The target is an HTH cro/C1-type domain-containing protein from Cyanobacteriota.

Target sequence: MGKAGQALKQVLEEYGISQYSLSVAMDVERNNVHRWVNEKRDPTAETVVEIVRALKKLNPEASKAFVQIYLGDEQ

Starting binder sequence: MSIKEILKKAEKKAEKALKKIKALIKLAKKKGAPKSELKALEEGERMLEKALEYFEYANENGSDEEEYYEALLAFVASWALVRNLWKKILSQ

All structures and binding effects here are model predictions, and experiments might show something different.

## Trial 1: positions 36 and 77

Binder S36 has no stable contact with the target, while A77 only grazes target A45 and V49. Do S to R at position 36 and A to G at position 77 make the binder stickier?

No, it is predicted to be about equally sticky, so the starting design remains the running best. R36 finds no partner and G77 grazes the same residues, suggesting that neither side chain matters much.

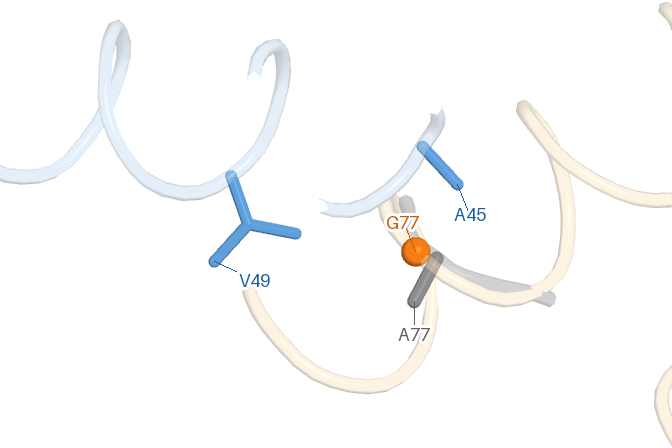
A to G at position 77 beside target A45 and V49, with the old side chain gray, the new one orange and target residues blue. In every panel, a dashed line is a polar contact in that particular model; only those that persist from model to model count as bonds in the text.

## Trial 2: positions 72 and 76

In the binder's third helix, L72 rests on target V67, and V76 on target V48, V67 and Y70. Does binding go down after L to F at position 72 and V to A at position 76?

Yes, predicted binding goes down, and both edits are dropped. The binder can no longer be placed reliably, so its new contacts are unknown. The ring may crowd this hydrophobic patch, or alanine may leave a gap.

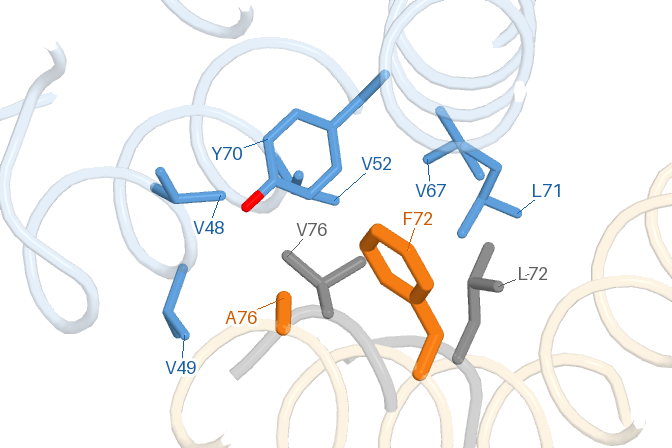
L to F at position 72 and V to A at position 76, with target V48, V67 and Y70.

## Trial 3: positions 72, 73 and 75

Binder L72 touches target V67, L73 meets target V52 and R53, and F75 covers target L71. Do L to E at position 72, L to F at position 73 and F to Q at position 75 strengthen or weaken the complex?

They are predicted to weaken it and are not kept. No dependable bound structure emerges, but putting polar groups against valine and leucine is a plausible cost.

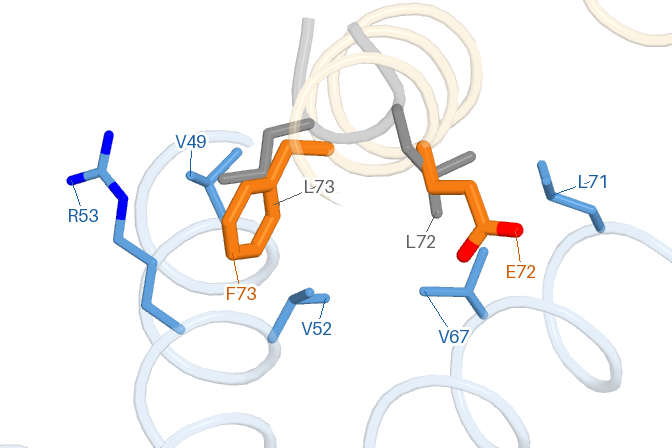
L to F at position 73 and L to E at position 72, with target V52, R53 and V67.

## Trial 4: positions 10 and 13

In the binder's first helix, A10 brushes target L71. Binder K13 lies against that leucine, hydrogen-bonds to its backbone and forms a salt bridge with target D73. Are A to P at position 10 and K to R at position 13 favourable or unfavourable?

Unfavourable, according to the prediction, so the running best stands. The binding arrangement is too uncertain to read. Proline may disrupt the helix, though its effect cannot be separated from the arginine's.

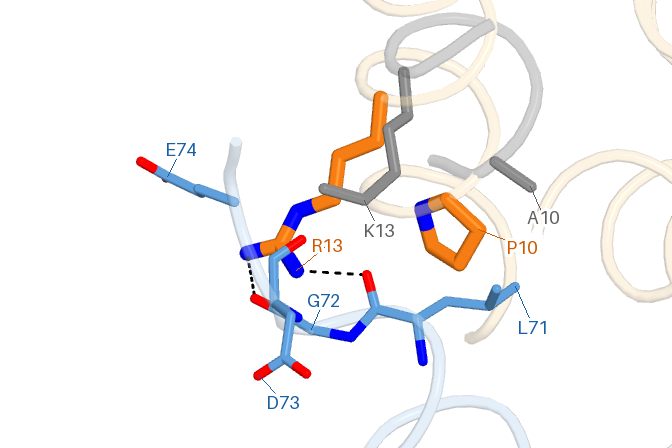
K to R at position 13 and A to P at position 10, with target L71 and D73.

## Trial 5: positions 75 and 80

Binder F75 sits against target L71, and binder A80 against target A45. What is the verdict on F to M at position 75 with A to V at position 80?

Detrimental in the model, and neither edit is kept. With no trustworthy placement, the reasons are guesses: methionine loses the ring's broad surface, and valine may be too bulky for alanine's spot.

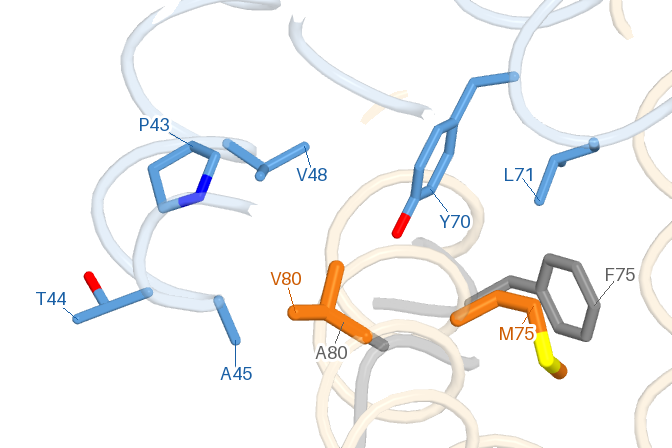
A to V at position 80 and F to M at position 75, with target A45, V48 and L71.

## Trial 6: positions 65 and 83

On the binder's third helix, E65 skims target K64 and R83 leans on target K3. How do E to Q at position 65 and R to A at position 83 rate?

Most likely harmful, the prediction says, and both are discarded. The modelled complex is too uncertain to explain this, though alanine would lack arginine's reach and charge.

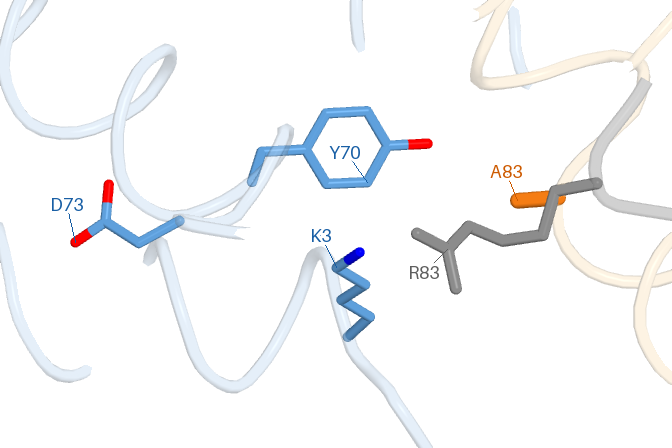
R to A at position 83, with target K3, Y70 and D73.

## Trial 7: positions 9 and 79

Binder K9, in the first helix, makes no lasting target contact, while W79, in the third, presses on target Y70 and L71. Do K to F at position 9 and W to Y at position 79 make the binder stickier?

Yes, it is predicted to be far stickier, and this becomes the running best. F9 settles on target Q68 and L71. Y79 keeps tryptophan's partners and adds a hydrogen bond to target K3, although binder K13 loses its bond to the backbone of target L71. Fuller burial of that leucine and the new polar contact could both help, but neither edit is tested alone.

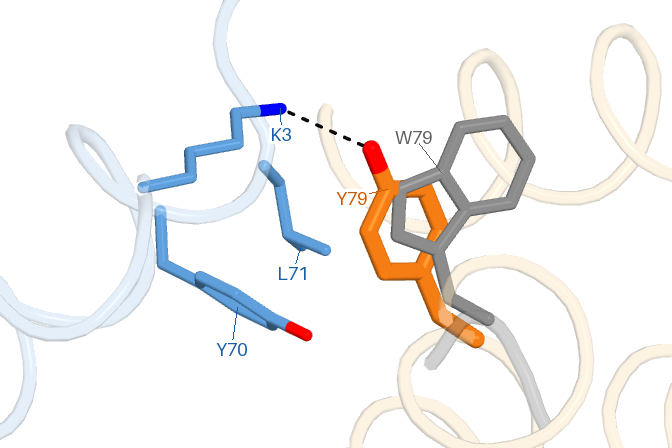
W to Y at position 79, with target K3, Y70 and L71.

## Trial 8: position 6

In the running best, I6 on the first helix touches target K64 and V67. Does binding go down after I to L at position 6?

No, predicted binding goes up instead, and the edit joins the running best. L6 keeps those contacts and also reaches target Q68. The two side chains are the same size, so the gain probably comes from shape, perhaps helped by leucine's greater preference for helices.

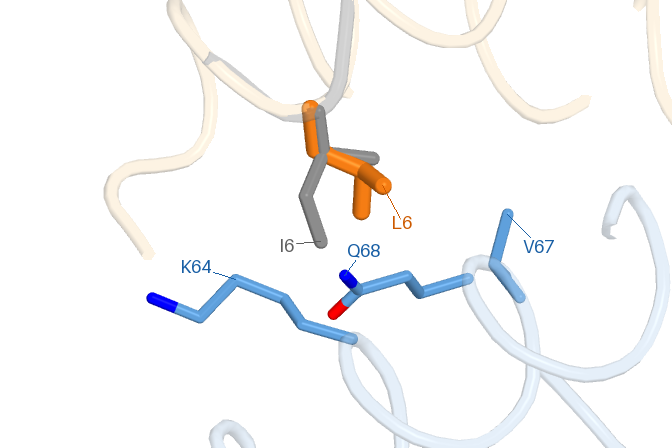
I to L at position 6, with target K64, V67 and Q68.

## Trial 9: position 13

Binder K13 lies along target L71 and forms a salt bridge with target D73. Does K to N at position 13 strengthen or weaken the complex?

It weakens the modelled complex, so lysine stays. N13 still touches the leucine, but a short, neutral side chain cannot form the salt bridge, which is the likely cost. Elsewhere, binder I3 loses target K64 and binder F9 gains target G72.

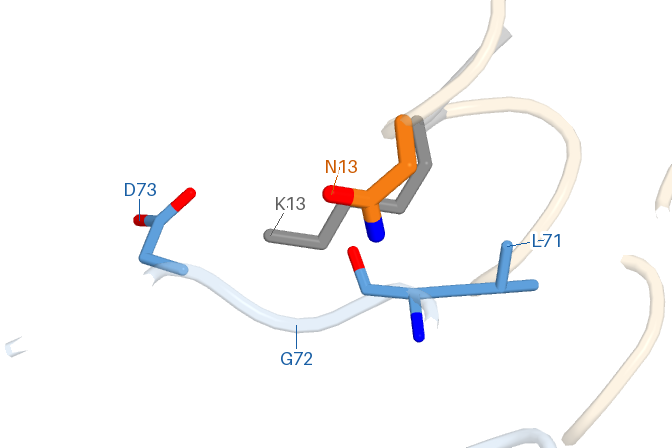
K to N at position 13, with target L71, G72 and D73.

## Trial 10: positions 83 and 84

Binder R83 now forms salt bridges with target D42 and E74 while lying against the like-charged target K3. Binder N84 hydrogen-bonds to the backbone of target P43. Are R to K at position 83 and N to Y at position 84 favourable or unfavourable?

Strongly unfavourable in the prediction, and both are dropped. K83 keeps only the bridge to target E74, and Y84 has no stable partner. Binder K13, Y79 and K87 also lose their polar links to target D73, K3 and E74, respectively. Arginine's broad charged tip and asparagine's small amide probably support a network that the replacements cannot.

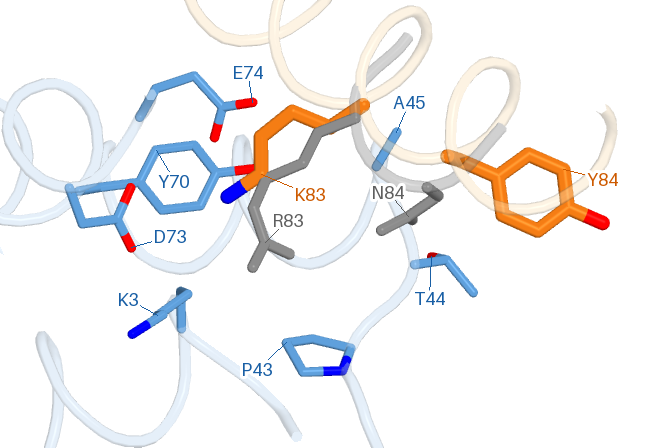
R to K at position 83 and N to Y at position 84, with target K3, P43 and E74.

## Trial 11: position 6

Binder L6 nestles against target K64, V67 and Q68. What is the verdict on L to M at position 6?

Detrimental to predicted binding, so leucine remains. M6 touches the same residues, but binder M1 loses its packing against target Q68, and binder I3 against target K64. The more flexible methionine may seat this end of the helix less well.

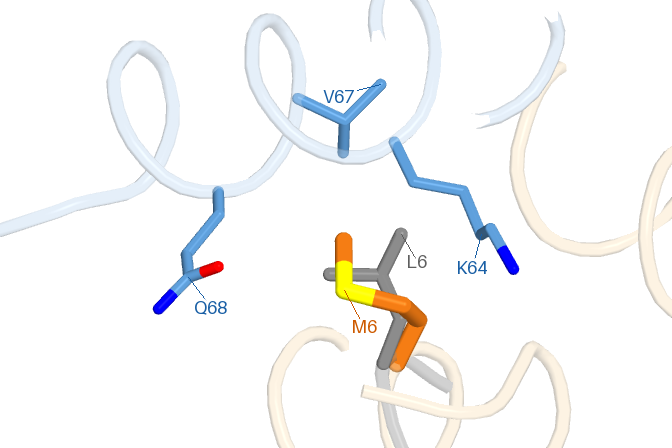
L to M at position 6, with target K64, V67 and Q68.

## Trial 12: positions 13 and 77

Binder K13 touches target L71 and pairs with target D73, while binder A77 grazes target A45 and V49. How do K to N at position 13 and A to G at position 77 rate together?

Most likely harmful, as computed, and neither is kept. N13 retains the leucine contact without the salt bridge, G77 grazes as alanine did, and binder V76 picks up target Y70. Asparagine is the likelier cause, since it lowers predicted binding by itself in trial 9.

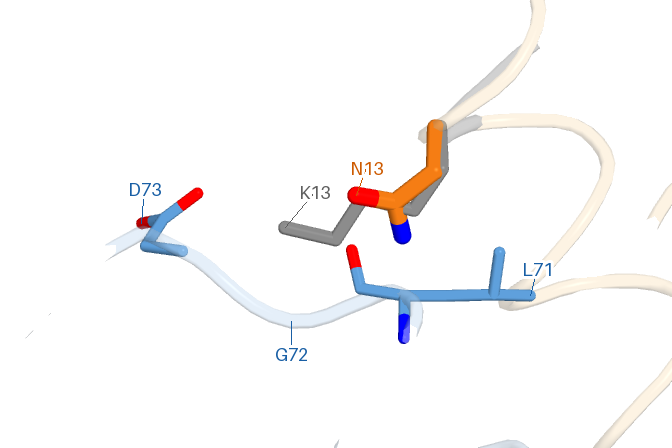
K to N at position 13, with target L71, G72 and D73.

## Trial 13: positions 3, 10 and 75

Binder I3 rests on target K64. Target L71 is brushed by binder A10 and covered by binder F75. Do I to V at position 3, A to G at position 10 and F to N at position 75 make the binder stickier?

No, it is predicted to be far less sticky, and the running best stands. V3 and G10 keep the old contacts, but N75 loses hold of the leucine. New packing by binder F9 and K13 on target G72, and binder V76 on target Y70, does not compensate. The missing ring is a likely cause, though glycine may also loosen the first helix.

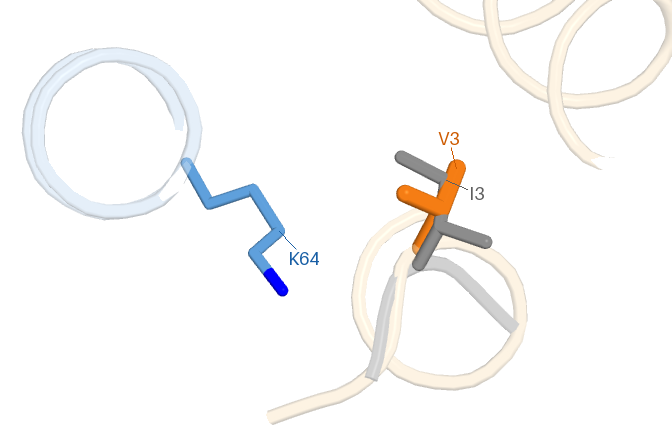
I to V at position 3, with target K64.

## Trial 14: positions 42 and 81

Binder E42, in the second helix, has no regular target partner, and L81 only skims target A45. Does binding go down after E to K at position 42 and L to E at position 81?

No, predicted binding stays about level, and the edits are not carried forward. K42 remains unengaged, while E81 rests more fully on target A45. Both positions seem peripheral enough to tolerate a change in charge.

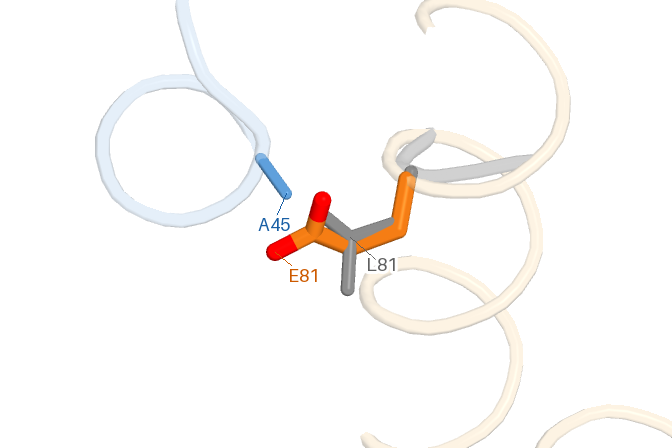
L to E at position 81, with target A45.

## Trial 15: positions 34, 69 and 87

Binder Y69 lies against target V52 and K56 and hydrogen-bonds to that valine's backbone. Binder K87 pairs with target E74, while binder P34, in a loop, has no stable target contact. Do P to S at position 34, Y to D at position 69 and K to S at position 87 strengthen or weaken the complex?

They are predicted to weaken it greatly, and all are discarded. Neither serine engages the target. D69 forms a salt bridge with target K56, but binder E66 loses its own bridge there, and binder I3 slips off target K64. Aspartate probably gives up the ring's packing merely to replace an existing charge pair, though the other edits may contribute.

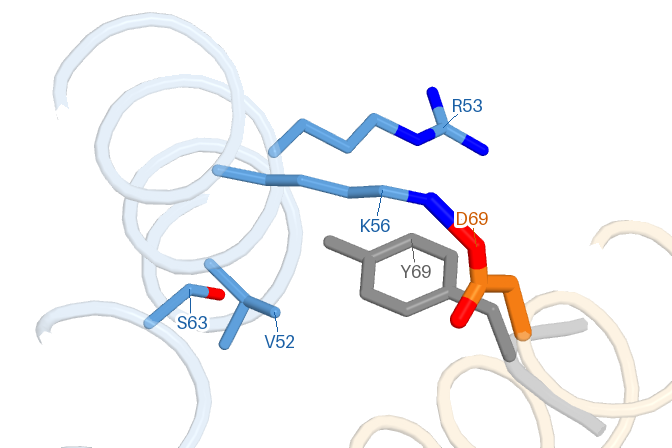
Y to D at position 69, with target V52, K56 and S63.

## Trial 16: positions 13 and 75

Binder K13 and F75 both touch target L71, and the lysine also pairs with target D73. Are K to N at position 13 and F to Q at position 75 favourable or unfavourable?

Strongly unfavourable in the model, so neither is kept. N13 hydrogen-bonds to the leucine's backbone and Q75 still touches that residue, but the salt bridge goes, as does binder N84's bond to target P43. The drop is larger than with asparagine alone, suggesting that a polar amide is a poor substitute for the hydrophobic ring.

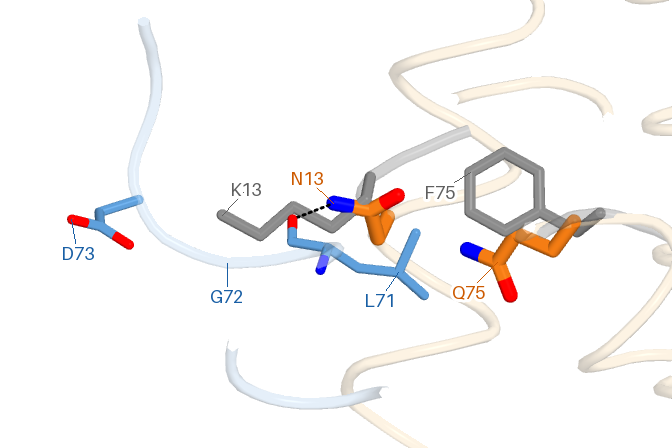
K to N at position 13 and F to Q at position 75, with target L71, G72 and D73.

## Trial 17: positions 2, 72 and 84

Binder S2 grazes target K64, L72 rests on target V67, and N84 bonds to the backbone of target P43. What is the verdict on S to Q at position 2, L to V at position 72 and N to Y at position 84?

Detrimental, by prediction, and the running best is unchanged. Q2 and V72 keep the old contacts, but Y84 finds no partner and binder A80 loses target V48. As in trial 10, the missing backbone hydrogen bond is a plausible cost, although the tyrosine is not tested alone.

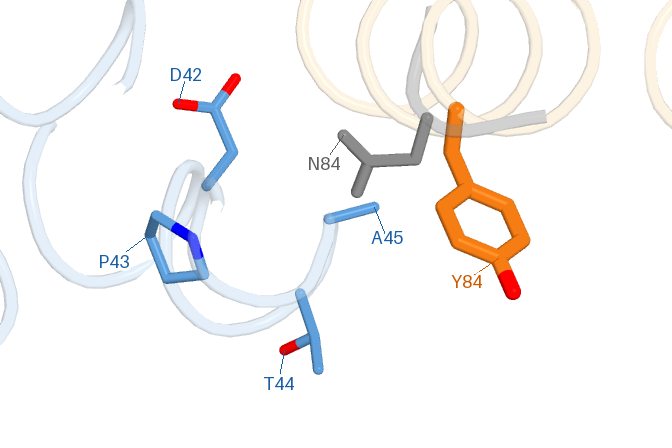
N to Y at position 84, with target D42, P43, T44 and A45.

## Trial 18: position 3

Binder I3, at the start of the first helix, lies against target K64. How does I to E at position 3 rate?

Most likely very harmful, the model indicates, so isoleucine stays. Despite its opposite charge, E3 hardly contacts the lysine. Binder M1 and Y69 also lose hydrogen bonds to target K64 and V52, respectively. This spot probably depends on nonpolar packing along the lysine's hydrocarbon stem, a contact that valine preserves in trial 13.

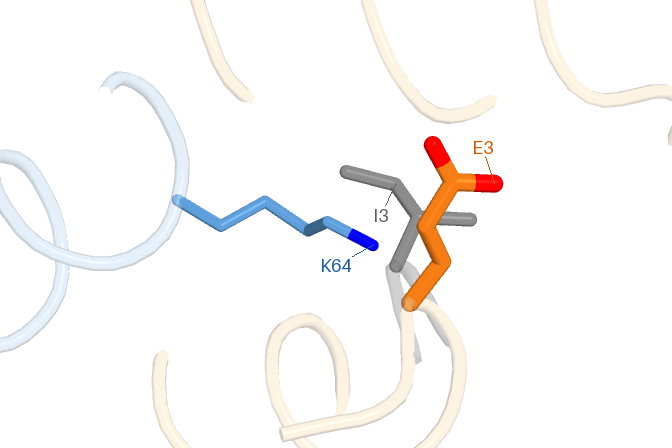
I to E at position 3, with target K64.

## Trial 19: positions 50, 58 and 86

Binder K50 and A58, in the second helix, and W86, in the third, make no consistent target contact. Do K to N at position 50, A to V at position 58 and W to R at position 86 make the binder stickier?

Yes, it is predicted to be stickier, and this becomes the running best. None of the new residues engages the target, and binder K87 loses its salt bridge with target E74, so the contacts do not explain the gain.

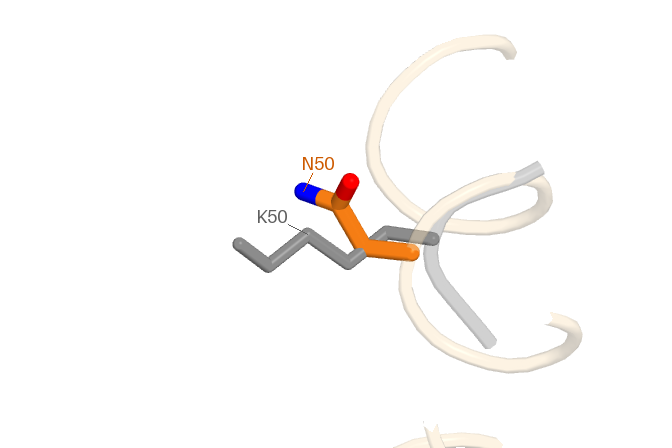
K to N at position 50, with no target residue near enough to draw.

## The overall best design

The design from trial 19 is the overall best and is predicted to bind far better than the start. It carries F9 and Y79 from trial 7, L6 from trial 8, and N50, V58 and R86 from trial 19.

Final binder sequence: MSIKELLKFAEKKAEKALKKIKALIKLAKKKGAPKSELKALEEGERMLENALEYFEYVNENGSDEEEYYEALLAFVASYALVRNLRKKILSQ

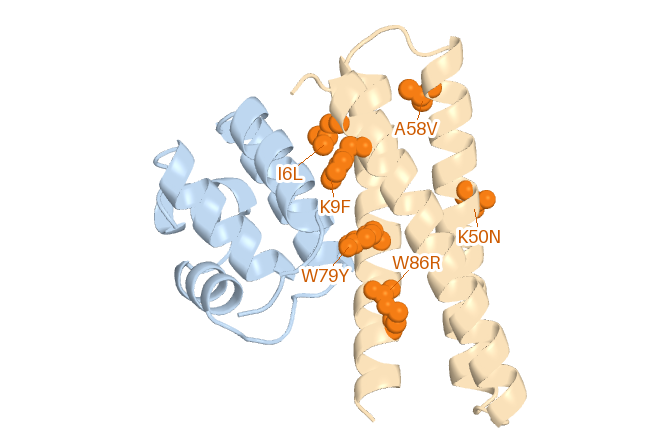
The whole final complex, with the target pale blue, the binder pale orange and side chains that differ from the start as orange spheres.

## What this target wants from a binder

The predictions favour a hydrophobic centre built from the binder's first and third helices. Binder F9, F75 and Y79 surround target L71 with rings, and the tyrosine also hydrogen-bonds to target K3. Binder L6, L72 and V76 cover target V67, with leucine preferred over isoleucine or methionine at position 6. Nonpolar I3 meets target K64, Y69 and L73 cover target V52, and small A80 fits against target A45, V48 and Y70.

Around that centre, the predictions favour matched polar partners: lysine at position 13 for target D73, arginine at 83 for target D42 and E74, and asparagine at 84 for the backbone of target P43. In the final model, binder K16, E66 and E70 add salt bridges to target D73, K56 and R53, respectively.

They argue against acidic or amide side chains at binder packing positions 3, 69, 72 and 75, shorter residues at 13 or 83, tyrosine at 84, and helix breakers at 10. The evidence is firmest at positions 3, 6 and 13, where edits are tested singly, while the rest is inferred from combinations.